Researcher: The target is a YopX protein domain-containing protein from Kurthia, possibly one domain of it: MGNYRTGDKVVIRKDLIIDKWYDGLVWCKWKEHLKHLDYAVIVDVYGDGIYMIENGWVISELMIHQDK

The starting binder is an antibody Fv: VH: EVQLVESGGGVVQPGRSLRLSCAASGFTVSDYDMHWVRQAPGRGLEWVAVIRSSGGTTHYVDSVKGRFTISRDNSKNTLYLQMNSLRAEDTAVYFCASEGEDAGDTINYWGQGTLVTVSS VL: DIQMTQSPSSLSASVGDRVTITCRASQSIRFSLNWYQQKPGKAPNLLIFAARALHSGVPSRFSGSGSGTEFTLTISSLQPEDFAAYYCLQKRSYPYTFGQGTRLEIK

Predicted starting complex, target first:
């Protein structure tokens, strides 16, 4: 079950490790630039904690920074 | 402009070896997962191998494990497939491809293929 | 290994038709499915990734749906340039596996 909905602003974790798996998705080198975003907007919800953010990037909930 | 150009195909006897090359321009091969995909004449696509962008981790389809080796030379921006102990069932057009899971700013490019024919 | 079964294997249709192609996975692949188009003598081109996301530059008449084990590619109004072979690819786990393909021919 995922915590986010379309329109939510999320921050990508800075400590993601290239080639490590996060809930069935691998963090790939070509996603590293996402760490530089102030925030990313959820544009689609796939279910099971999997999301698409703006510009077509697919991320898991484990890739999202949990902050207040 | 992005281009992938395969070379090294040809006609060989069973048991022999070939090395395929894939020269890339317009992007850096080490930044993306690079794949080989083959297609036997008149048949469907078969994924063969990948070399991962970081660490150089490789994976293969079972039918080629121990015989084929995927590699890259970053100084030449070139992907390779070393094919040893070739069999008739390896006859196919071999495509190199870059591929990502996401399409936002992603390169997804294929070469035009090189034909490998294994026959006595 | 995950087997991908595509249906139909071939299909005849007319310009303007709505066409549906299905892939079924032997076990759940969640959303990790791509669709490709291939014209004779050419390399495949990506149409759809992540089950339903349109690749850049792909016409909006193409759409993808499904998750888990059953997936559908739909062409809402067939155009002359759409007559080609279509393949699904699962990217959930290695080895990646293609469906056997669907040949879409002009009626």
């Amino acid at each position: 079950m995922g915590n986010y909905r379309t329109g939510d602003k999320v921050v990508i974790r800075k400590d993601l490790i290239i080639d490590k798996w996060y809930d069935g998705l691998v963090w790939c080198k070509w996603k590293e630039h996402l760490k530089h975003l102030d925030y990313a907007v959820i544009v689609d919800v796939y279910g099971d904690g999997i999301y698409m953010i703006e510009n077509g990037w697919v991320i898991s909930e484990l890739m999202i920074h949990q902050d207040k | 402009e992005v281009q992938l150009v395969e070379s090294g195909g040809g006609v060989v006897q069973p048991g022999r070896s070939l090395r395929l090359s894939c020269a890339a321009s317009g992007f850096t091969v080490s930044d993306y997962d690079m794949h080989w995909v083959r297609q036997a004449p008149g048949r469907g696509l078969e994924w063969v191998a990948v070399i991962r962008s970081s660490g150089g981790t490789t994976h293969y389809v079972d039918s080629v494990k121990g015989r084929f080796t995927i590699s890259r030379d970053n100084s030449k921006n070139t992907l390779y497939l070393q094919m040893n102990s070739l069999r008739a069932e390896d006859t196919a057009v071999y495509f190199c491809a870059s591929e990502g899971e996401d399409a936002g700013d992603t390169i997804n490019y294929w070469g035009q293929g090189t034909l490998v024919t294994v026959s006595s | 290994d995950i087997q991908m079964t595509q249906s139909p294997s071939s299909l005849s249709a007319s310009v303007g038709d709505r066409v549906t192609i299905t892939c079924r996975a032997s076990q759940s692949i969640r959303f990790s499915l791509n669709w490709y188009q291939q014209k004779p003598g050419k390399a495949p081109n990506l149409l759809i990734f992540a089950a339903r996301a349109l690749h850049s530059g792909v016409p909006s008449r193409f759409s993808g749906s499904g998750s888990g084990t059953e997936f559908t590619l739909t062409i809402s109004s067939l155009q002359p340039e759409d007559f080609a072979a279509y393949y699904c690819l699962q990217k959930r786990s290695y080895p990646y596996t293609f469906g056997q393909g669907t040949r879409l021919e002009i009626k």

Where does it sit?

Modeller: H: and L: mark the binder's heavy and light chains, each numbered sequentially, and unprefixed residues are the target's. The heavy chain meets Ile18, Asp19, Lys29 and Trp30. The light chain covers a hydrophobic patch of Leu25, Tyr46, Ile50, Met52 and Val58, with salt bridges to Asp23 and Asp44. Every structure and outcome here is a computational prediction, not a laboratory measurement.

Researcher: What does H:E101T do?

Modeller: H:Glu101, in CDR-H3, only grazes Trp30. The variant is predicted to bind more tightly and becomes the running best. The threonine has no lasting target contact, but H:Ala103 now rests against Asn55, so the benefit may come indirectly, through the loop's shape.

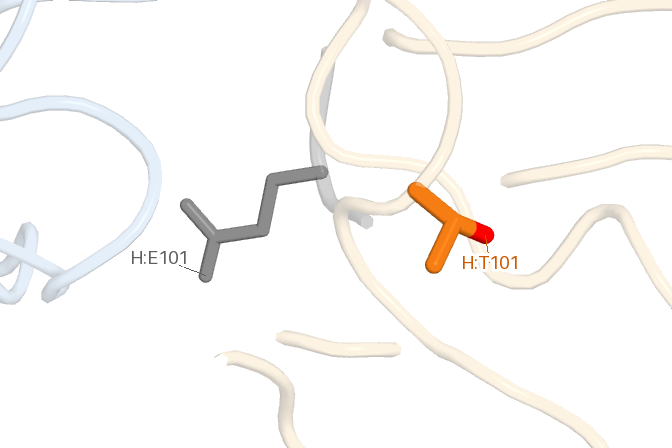
H:E101T, with the old binder overlaid on the new pose, has the old side chain gray and the new orange; target residues, blue in close-ups, are too distant to appear. Each close-up shows one of several predicted models, with close polar atoms joined by dashes; the text goes by what most predictions agree on, which may be fewer bonds.

Researcher: And H:D105N with L:A50L?

Modeller: H:Asp105 forms a salt bridge with Lys31, hydrogen-bonds to Trp30 and the Val58 backbone, and touches Trp57. L:Ala50 lies against Tyr46 and hydrogen-bonds to it through its own backbone. The pair is predicted to bind far more weakly and is dropped. The leucine touches Tyr46 and Val58 without that bond, and the asparagine merely leans on Trp30. Lost polar bonds probably matter, but either mutation could be responsible.

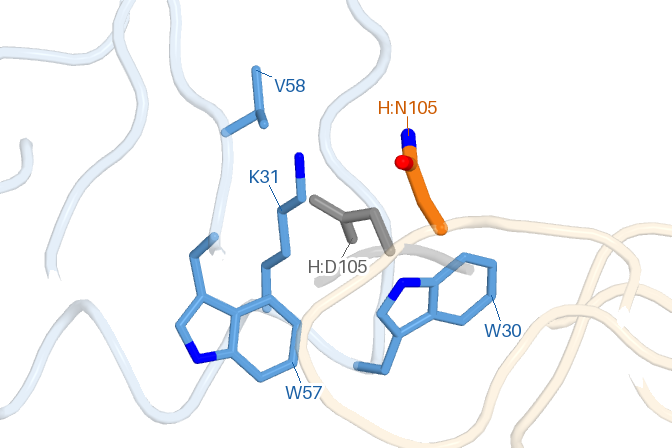
H:D105N is shown with Trp30, Lys31, Trp57 and Val58.

Researcher: What about H:Y32D with H:G104S?

Modeller: H:Tyr32 packs against Trp30, while H:Gly104 skims Asn55, Gly56 and Trp57. This variant is predicted to bind more weakly, so the running best stands. The aspartate still touches Trp30 and adds a hydrogen bond, but the serine has no stable partner, and contacts with Asn55 and Met52 are lost elsewhere. A small acid may replace an aromatic ring poorly beside tryptophan, though the two effects are not separated.

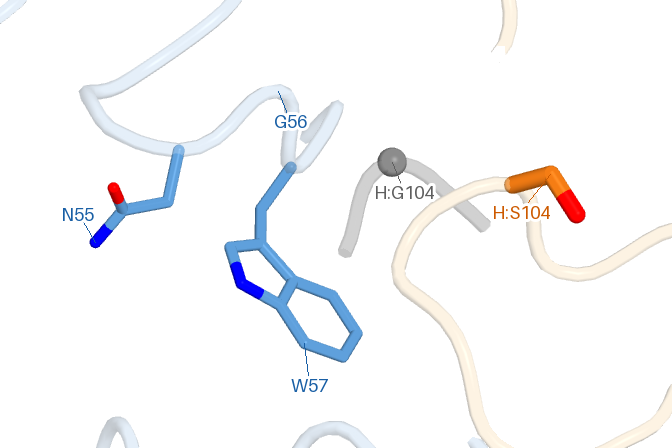
H:G104S is shown with Asn55, Gly56 and Trp57.

Researcher: How do H:D102E and L:F49Y fare?

Modeller: H:Asp102 brushes Trp57, and the framework residue L:Phe49 sits against Met52 and Gly56. The variant is predicted to bind more tightly, and both mutations carry forward. The glutamate remains marginal, while the tyrosine keeps Met52 and hydrogen-bonds to the Gly56 backbone. Adding a hydroxyl while preserving the ring is the likelier benefit, although it is not isolated.

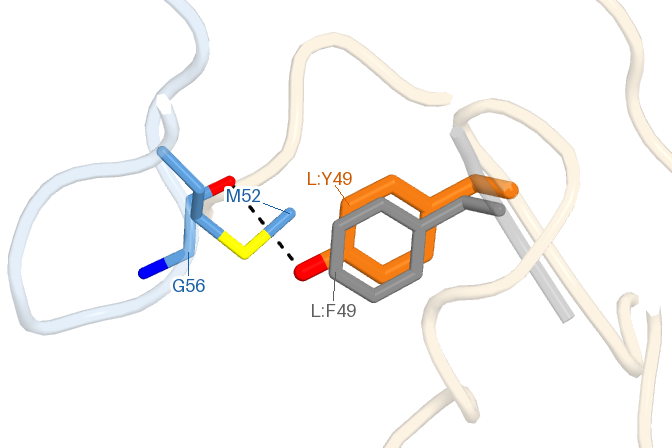
L:F49Y is shown with Met52 and Gly56.

Researcher: What happens with H:D105P?

Modeller: H:Asp105 lies against Trp30 and Lys31, with a hydrogen bond to the first and a salt bridge to the second. With proline, the design is predicted to bind more weakly, so aspartate stays. The proline settles against Gly56 and Trp57 instead, and this nonpolar contact apparently cannot replace the carboxylate's bonds.

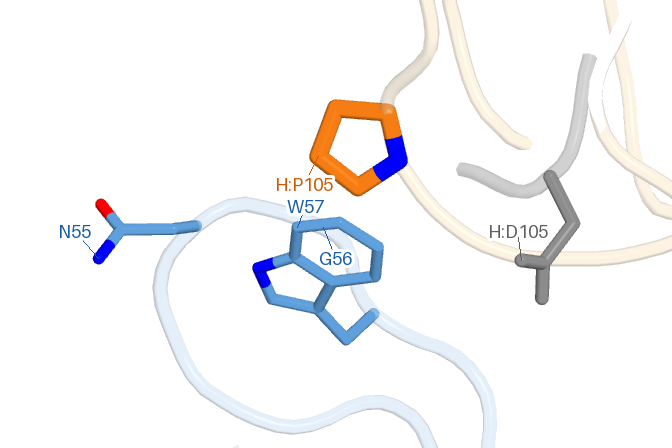
H:D105P is shown with Asn55, Gly56 and Trp57, the old binder overlaid on the new pose.

Researcher: And H:G100V, H:A103N and H:D105P together?

Modeller: H:Gly100 grazes Trp30, H:Ala103 rests on Trp57, and H:Asp105 holds Trp30 and Lys31. The combination is predicted to bind far more weakly and is discarded. The valine finds no steady partner, the asparagine touches Asn55, and the proline meets Cys28, Trp30 and Trp57. Since proline alone costs less, the other mutations seem to add harm, perhaps by distorting the loop.

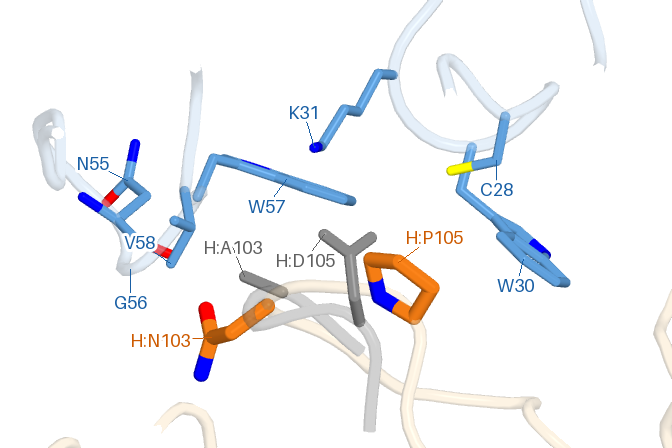
H:D105P and H:A103N are shown with target residues including Cys28, Trp30, Lys31, Asn55 and Trp57.

Researcher: What of H:S54H, L:A50Y and L:R92W?

Modeller: H:Ser54 touches Ile18, L:Ala50 touches Tyr46, and L:Arg92 only just reaches Trp21 and Gly24. This variant is predicted to bind more tightly and becomes the running best. L:Tyr50 keeps the backbone hydrogen bond to Tyr46 and spreads across Leu25, Tyr46, Ile50 and Val58. The histidine meets Ile18 and Asp19, and the tryptophan lies on Gly24. A ring covering the hydrophobic patch is a plausible reason, but this variant alone cannot assign credit.

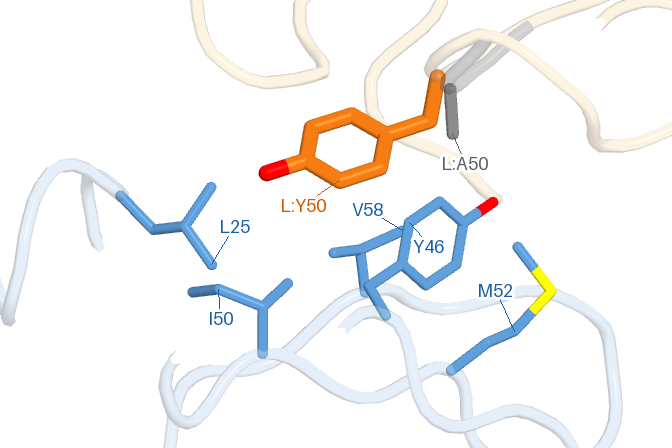
L:A50Y is shown with Leu25, Tyr46, Ile50, Met52 and Val58.

Researcher: How about H:D33Y, H:S53Y and L:Y49R?

Modeller: H:Asp33 contacts Trp30, H:Ser53 contacts Lys29, and L:Tyr49 engages Met52 and the Gly56 backbone. The design is predicted to bind more weakly and is set aside. Both new tyrosines reach Asp19, with H:Tyr33 also on Val26 and H:Tyr53 on Ile18, Cys28 and Lys29. However, the pose shifts, H:His54 loses its contacts, and the arginine keeps the Gly56 bond but leaves Met52. The added bulk may displace more useful interactions than it creates.

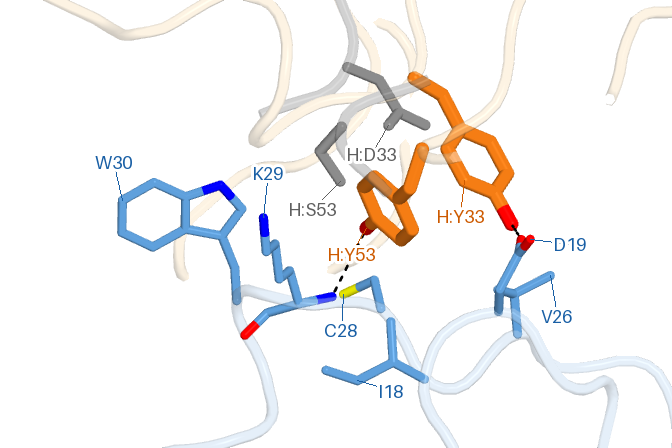
H:S53Y and H:D33Y are shown with Ile18, Asp19, Val26, Cys28, Lys29 and Trp30.

Researcher: What does H:G100I do?

Modeller: H:Gly100 has only a glancing contact with Trp30. The variant is predicted to bind more weakly, so glycine stays. The isoleucine gains no stable contact, while H:Ala103 leaves Trp57 and L:Ala53 leaves Met52. The loop may need glycine's small size or flexibility here.

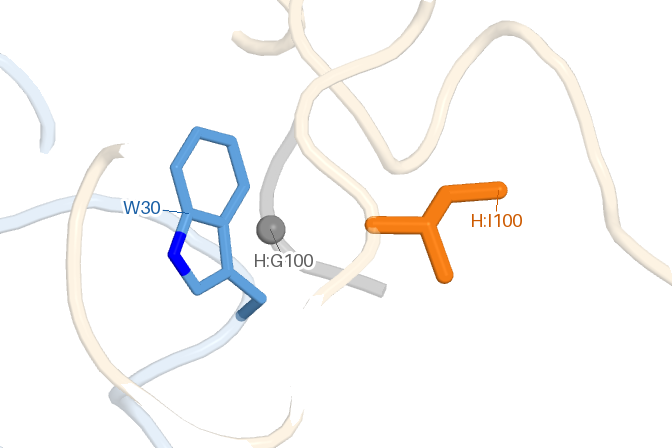
H:G100I is shown with Trp30.

Researcher: And H:D105P with L:A51I?

Modeller: H:Asp105 bonds to Trp30 and Lys31, whereas L:Ala51 has no regular target contact. The pair is predicted to bind more weakly and is not kept. The isoleucine also stays off the target. The proline touches Trp30, Lys31 and Trp57 without the hydrogen bond or salt bridge, which is probably the cost.

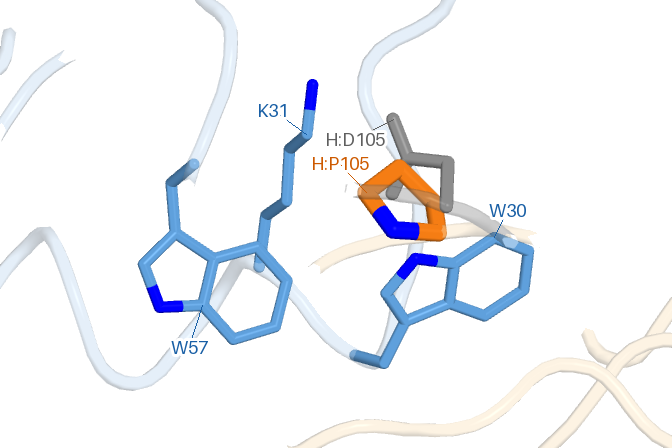
H:D105P is shown with Trp30, Lys31 and Trp57.

Researcher: What about H:R52K with H:G104D?

Modeller: H:Arg52 forms a salt bridge with Asp19, and H:Gly104 now shares a backbone-to-backbone hydrogen bond with Gly56. This variant is predicted to bind far more weakly, leaving the running best unchanged. Lysine preserves the bridge, but the new aspartate loses the Gly56 bond and only skims Leu25, Lys31 and Val58. H:Asp33 and H:Asp105 both lose Trp30. A charge near hydrophobic residues may unsettle the loop, though the lysine could contribute too.

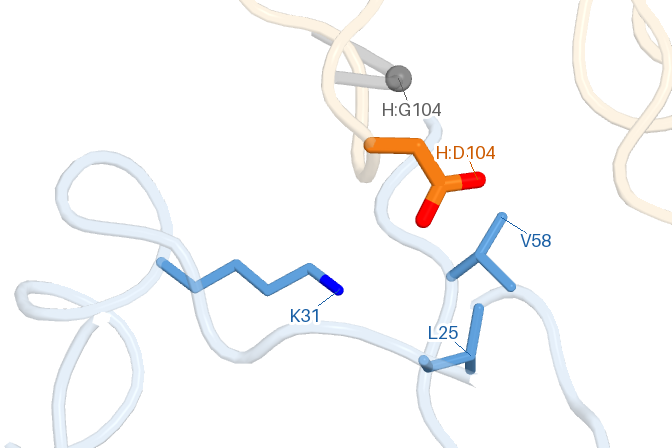
H:G104D is shown with Leu25, Lys31 and Val58, the old binder overlaid on the new pose.

Researcher: What does H:D105P do alone on this running best?

Modeller: H:Asp105 again has its Trp30 hydrogen bond and Lys31 salt bridge. The variant is predicted to bind far more weakly and is dropped. Proline touches only Trp57, and H:Ala103 loses Gly56. This mutation is enough to cause the decline, probably through lost polar bonds and a constrained backbone.

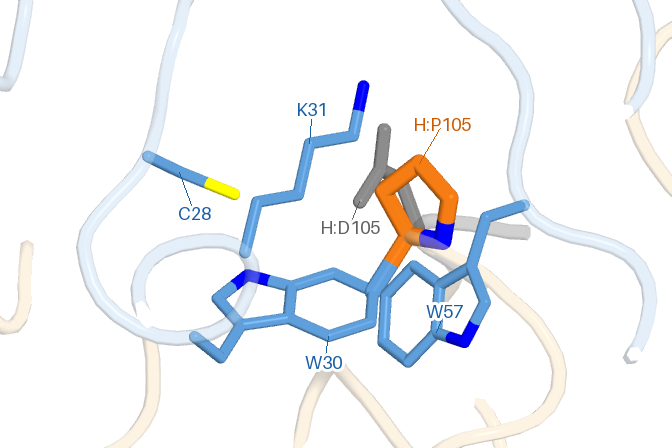
H:D105P is shown with Cys28, Trp30, Lys31 and Trp57.

Researcher: And the reversion L:Y50A?

Modeller: L:Tyr50 spans Leu25, Tyr46, Ile50 and Val58. With alanine, the design is predicted to bind far more weakly, so tyrosine stays. Alanine retains only Tyr46, including the backbone hydrogen bond. This isolates the tyrosine side chain and suggests that its value lies in covering the hydrophobic patch.

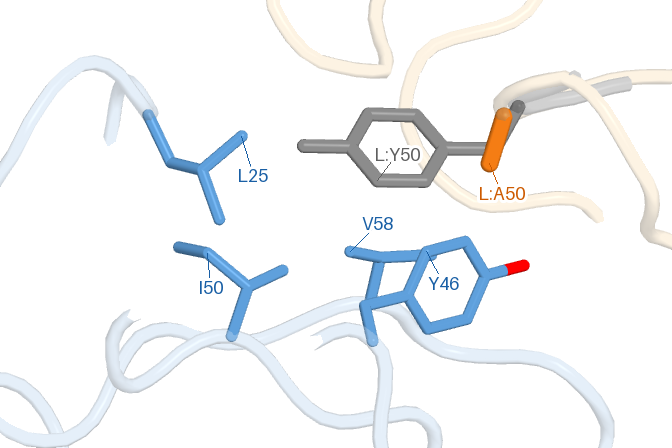
L:Y50A is shown with Leu25, Tyr46, Ile50 and Val58.

Researcher: How do H:H54S and H:G104S fare?

Modeller: H:His54 lies against Ile18 and Asp19, and H:Gly104 bonds to the Gly56 backbone. The variant is predicted to bind about as tightly, and the running best stands. H:Ser54 hydrogen-bonds to Asp19, while H:Ser104 loses the Gly56 bond and brushes Trp57. H:Asp105 gains a bond to the Val58 backbone, so gains and losses may cancel.

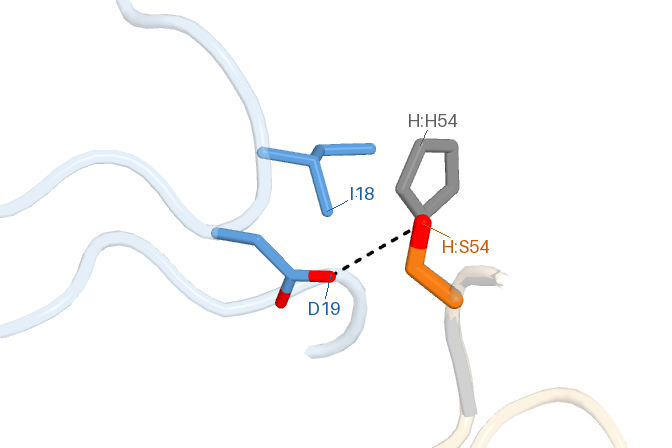
H:H54S is shown with Ile18 and Asp19.

Researcher: And H:H54S with H:T106L?

Modeller: H:His54 has the same partners, Ile18 and Asp19, and H:Thr106 has no steady one. Predicted binding is essentially unchanged, and neither mutation is adopted. The serine hardly reaches those residues, and the leucine stays off the target, suggesting that the histidine's packing adds little.

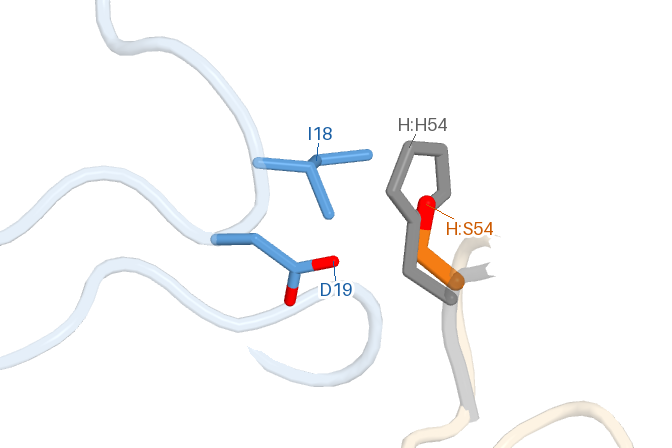
H:H54S is shown beside Ile18 and Asp19.

Researcher: What about L:F31M with L:Y50R?

Modeller: Both original rings touch Tyr46, and L:Tyr50 also covers Leu25, Ile50 and Val58. The variant is predicted to bind far more weakly and is discarded. Its placement is too uncertain for contacts to explain the result. Arginine's charge may suit the hydrophobic patch poorly, but both rings are removed at once.

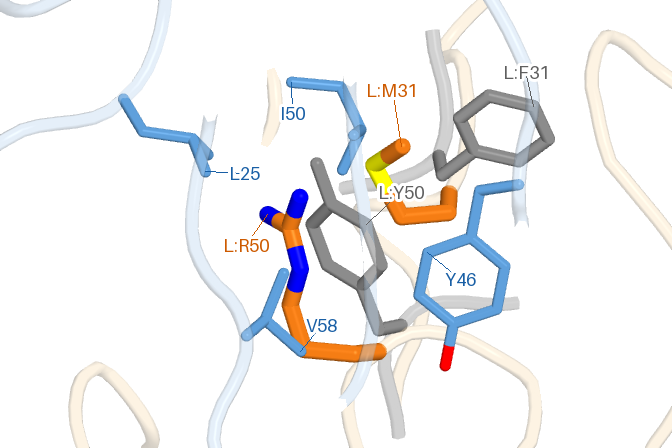
L:Y50R and L:F31M are shown with Leu25, Tyr46, Ile50 and Val58.

Researcher: Which design is best overall?

Modeller: The one carrying H:S54H, H:E101T, H:D102E, L:F49Y, L:A50Y and L:R92W: VH: EVQLVESGGGVVQPGRSLRLSCAASGFTVSDYDMHWVRQAPGRGLEWVAVIRSHGGTTHYVDSVKGRFTISRDNSKNTLYLQMNSLRAEDTAVYFCASEGTEAGDTINYWGQGTLVTVSS VL: DIQMTQSPSSLSASVGDRVTITCRASQSIRFSLNWYQQKPGKAPNLLIYYARALHSGVPSRFSGSGSGTEFTLTISSLQPEDFAAYYCLQKWSYPYTFGQGTRLEIK

It is predicted to bind far more tightly than the start, with moderate confidence in the modelled interface.

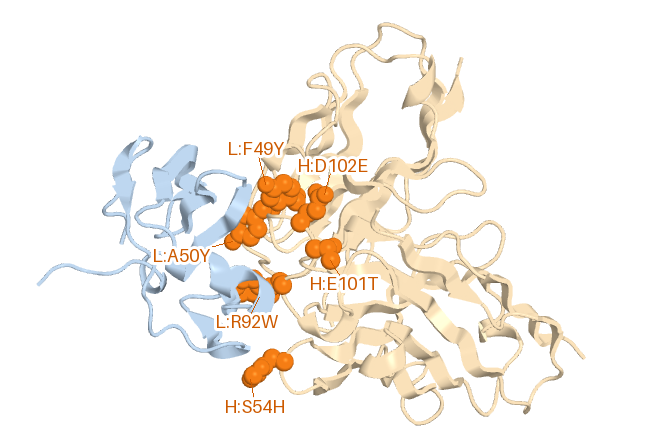
The whole final complex shows the target in pale blue and the binder in pale orange, with side chains that differ from the start as orange spheres.

Researcher: What does this target want from a binder?

Modeller: The predictions most clearly favor L:Tyr50, an aromatic ring over Leu25, Tyr46, Ile50 and Val58, and H:Asp105, an acid that bonds to Trp30 and Lys31. Single mutations also favor glycine over isoleucine at H:100 and threonine over glutamate at H:101, probably for loop shape. Support for L:Tyr49 against Met52 and Gly56, and for H:Tyr32 against Trp30, comes only from combined mutations. Salt bridges from H:Asp31 to Lys29, H:Arg52 to Asp19 and L:Arg52 to Asp44 also feature in the modelled interface, while H:54 appears to accept histidine or serine.

The predictions argue against proline at H:105, bulk at H:100 and losing the ring at L:50. Less certainly, they disfavor an acid at H:104 and paired tyrosines at H:33 and H:53, where new contacts come with a shifted pose and no predicted gain.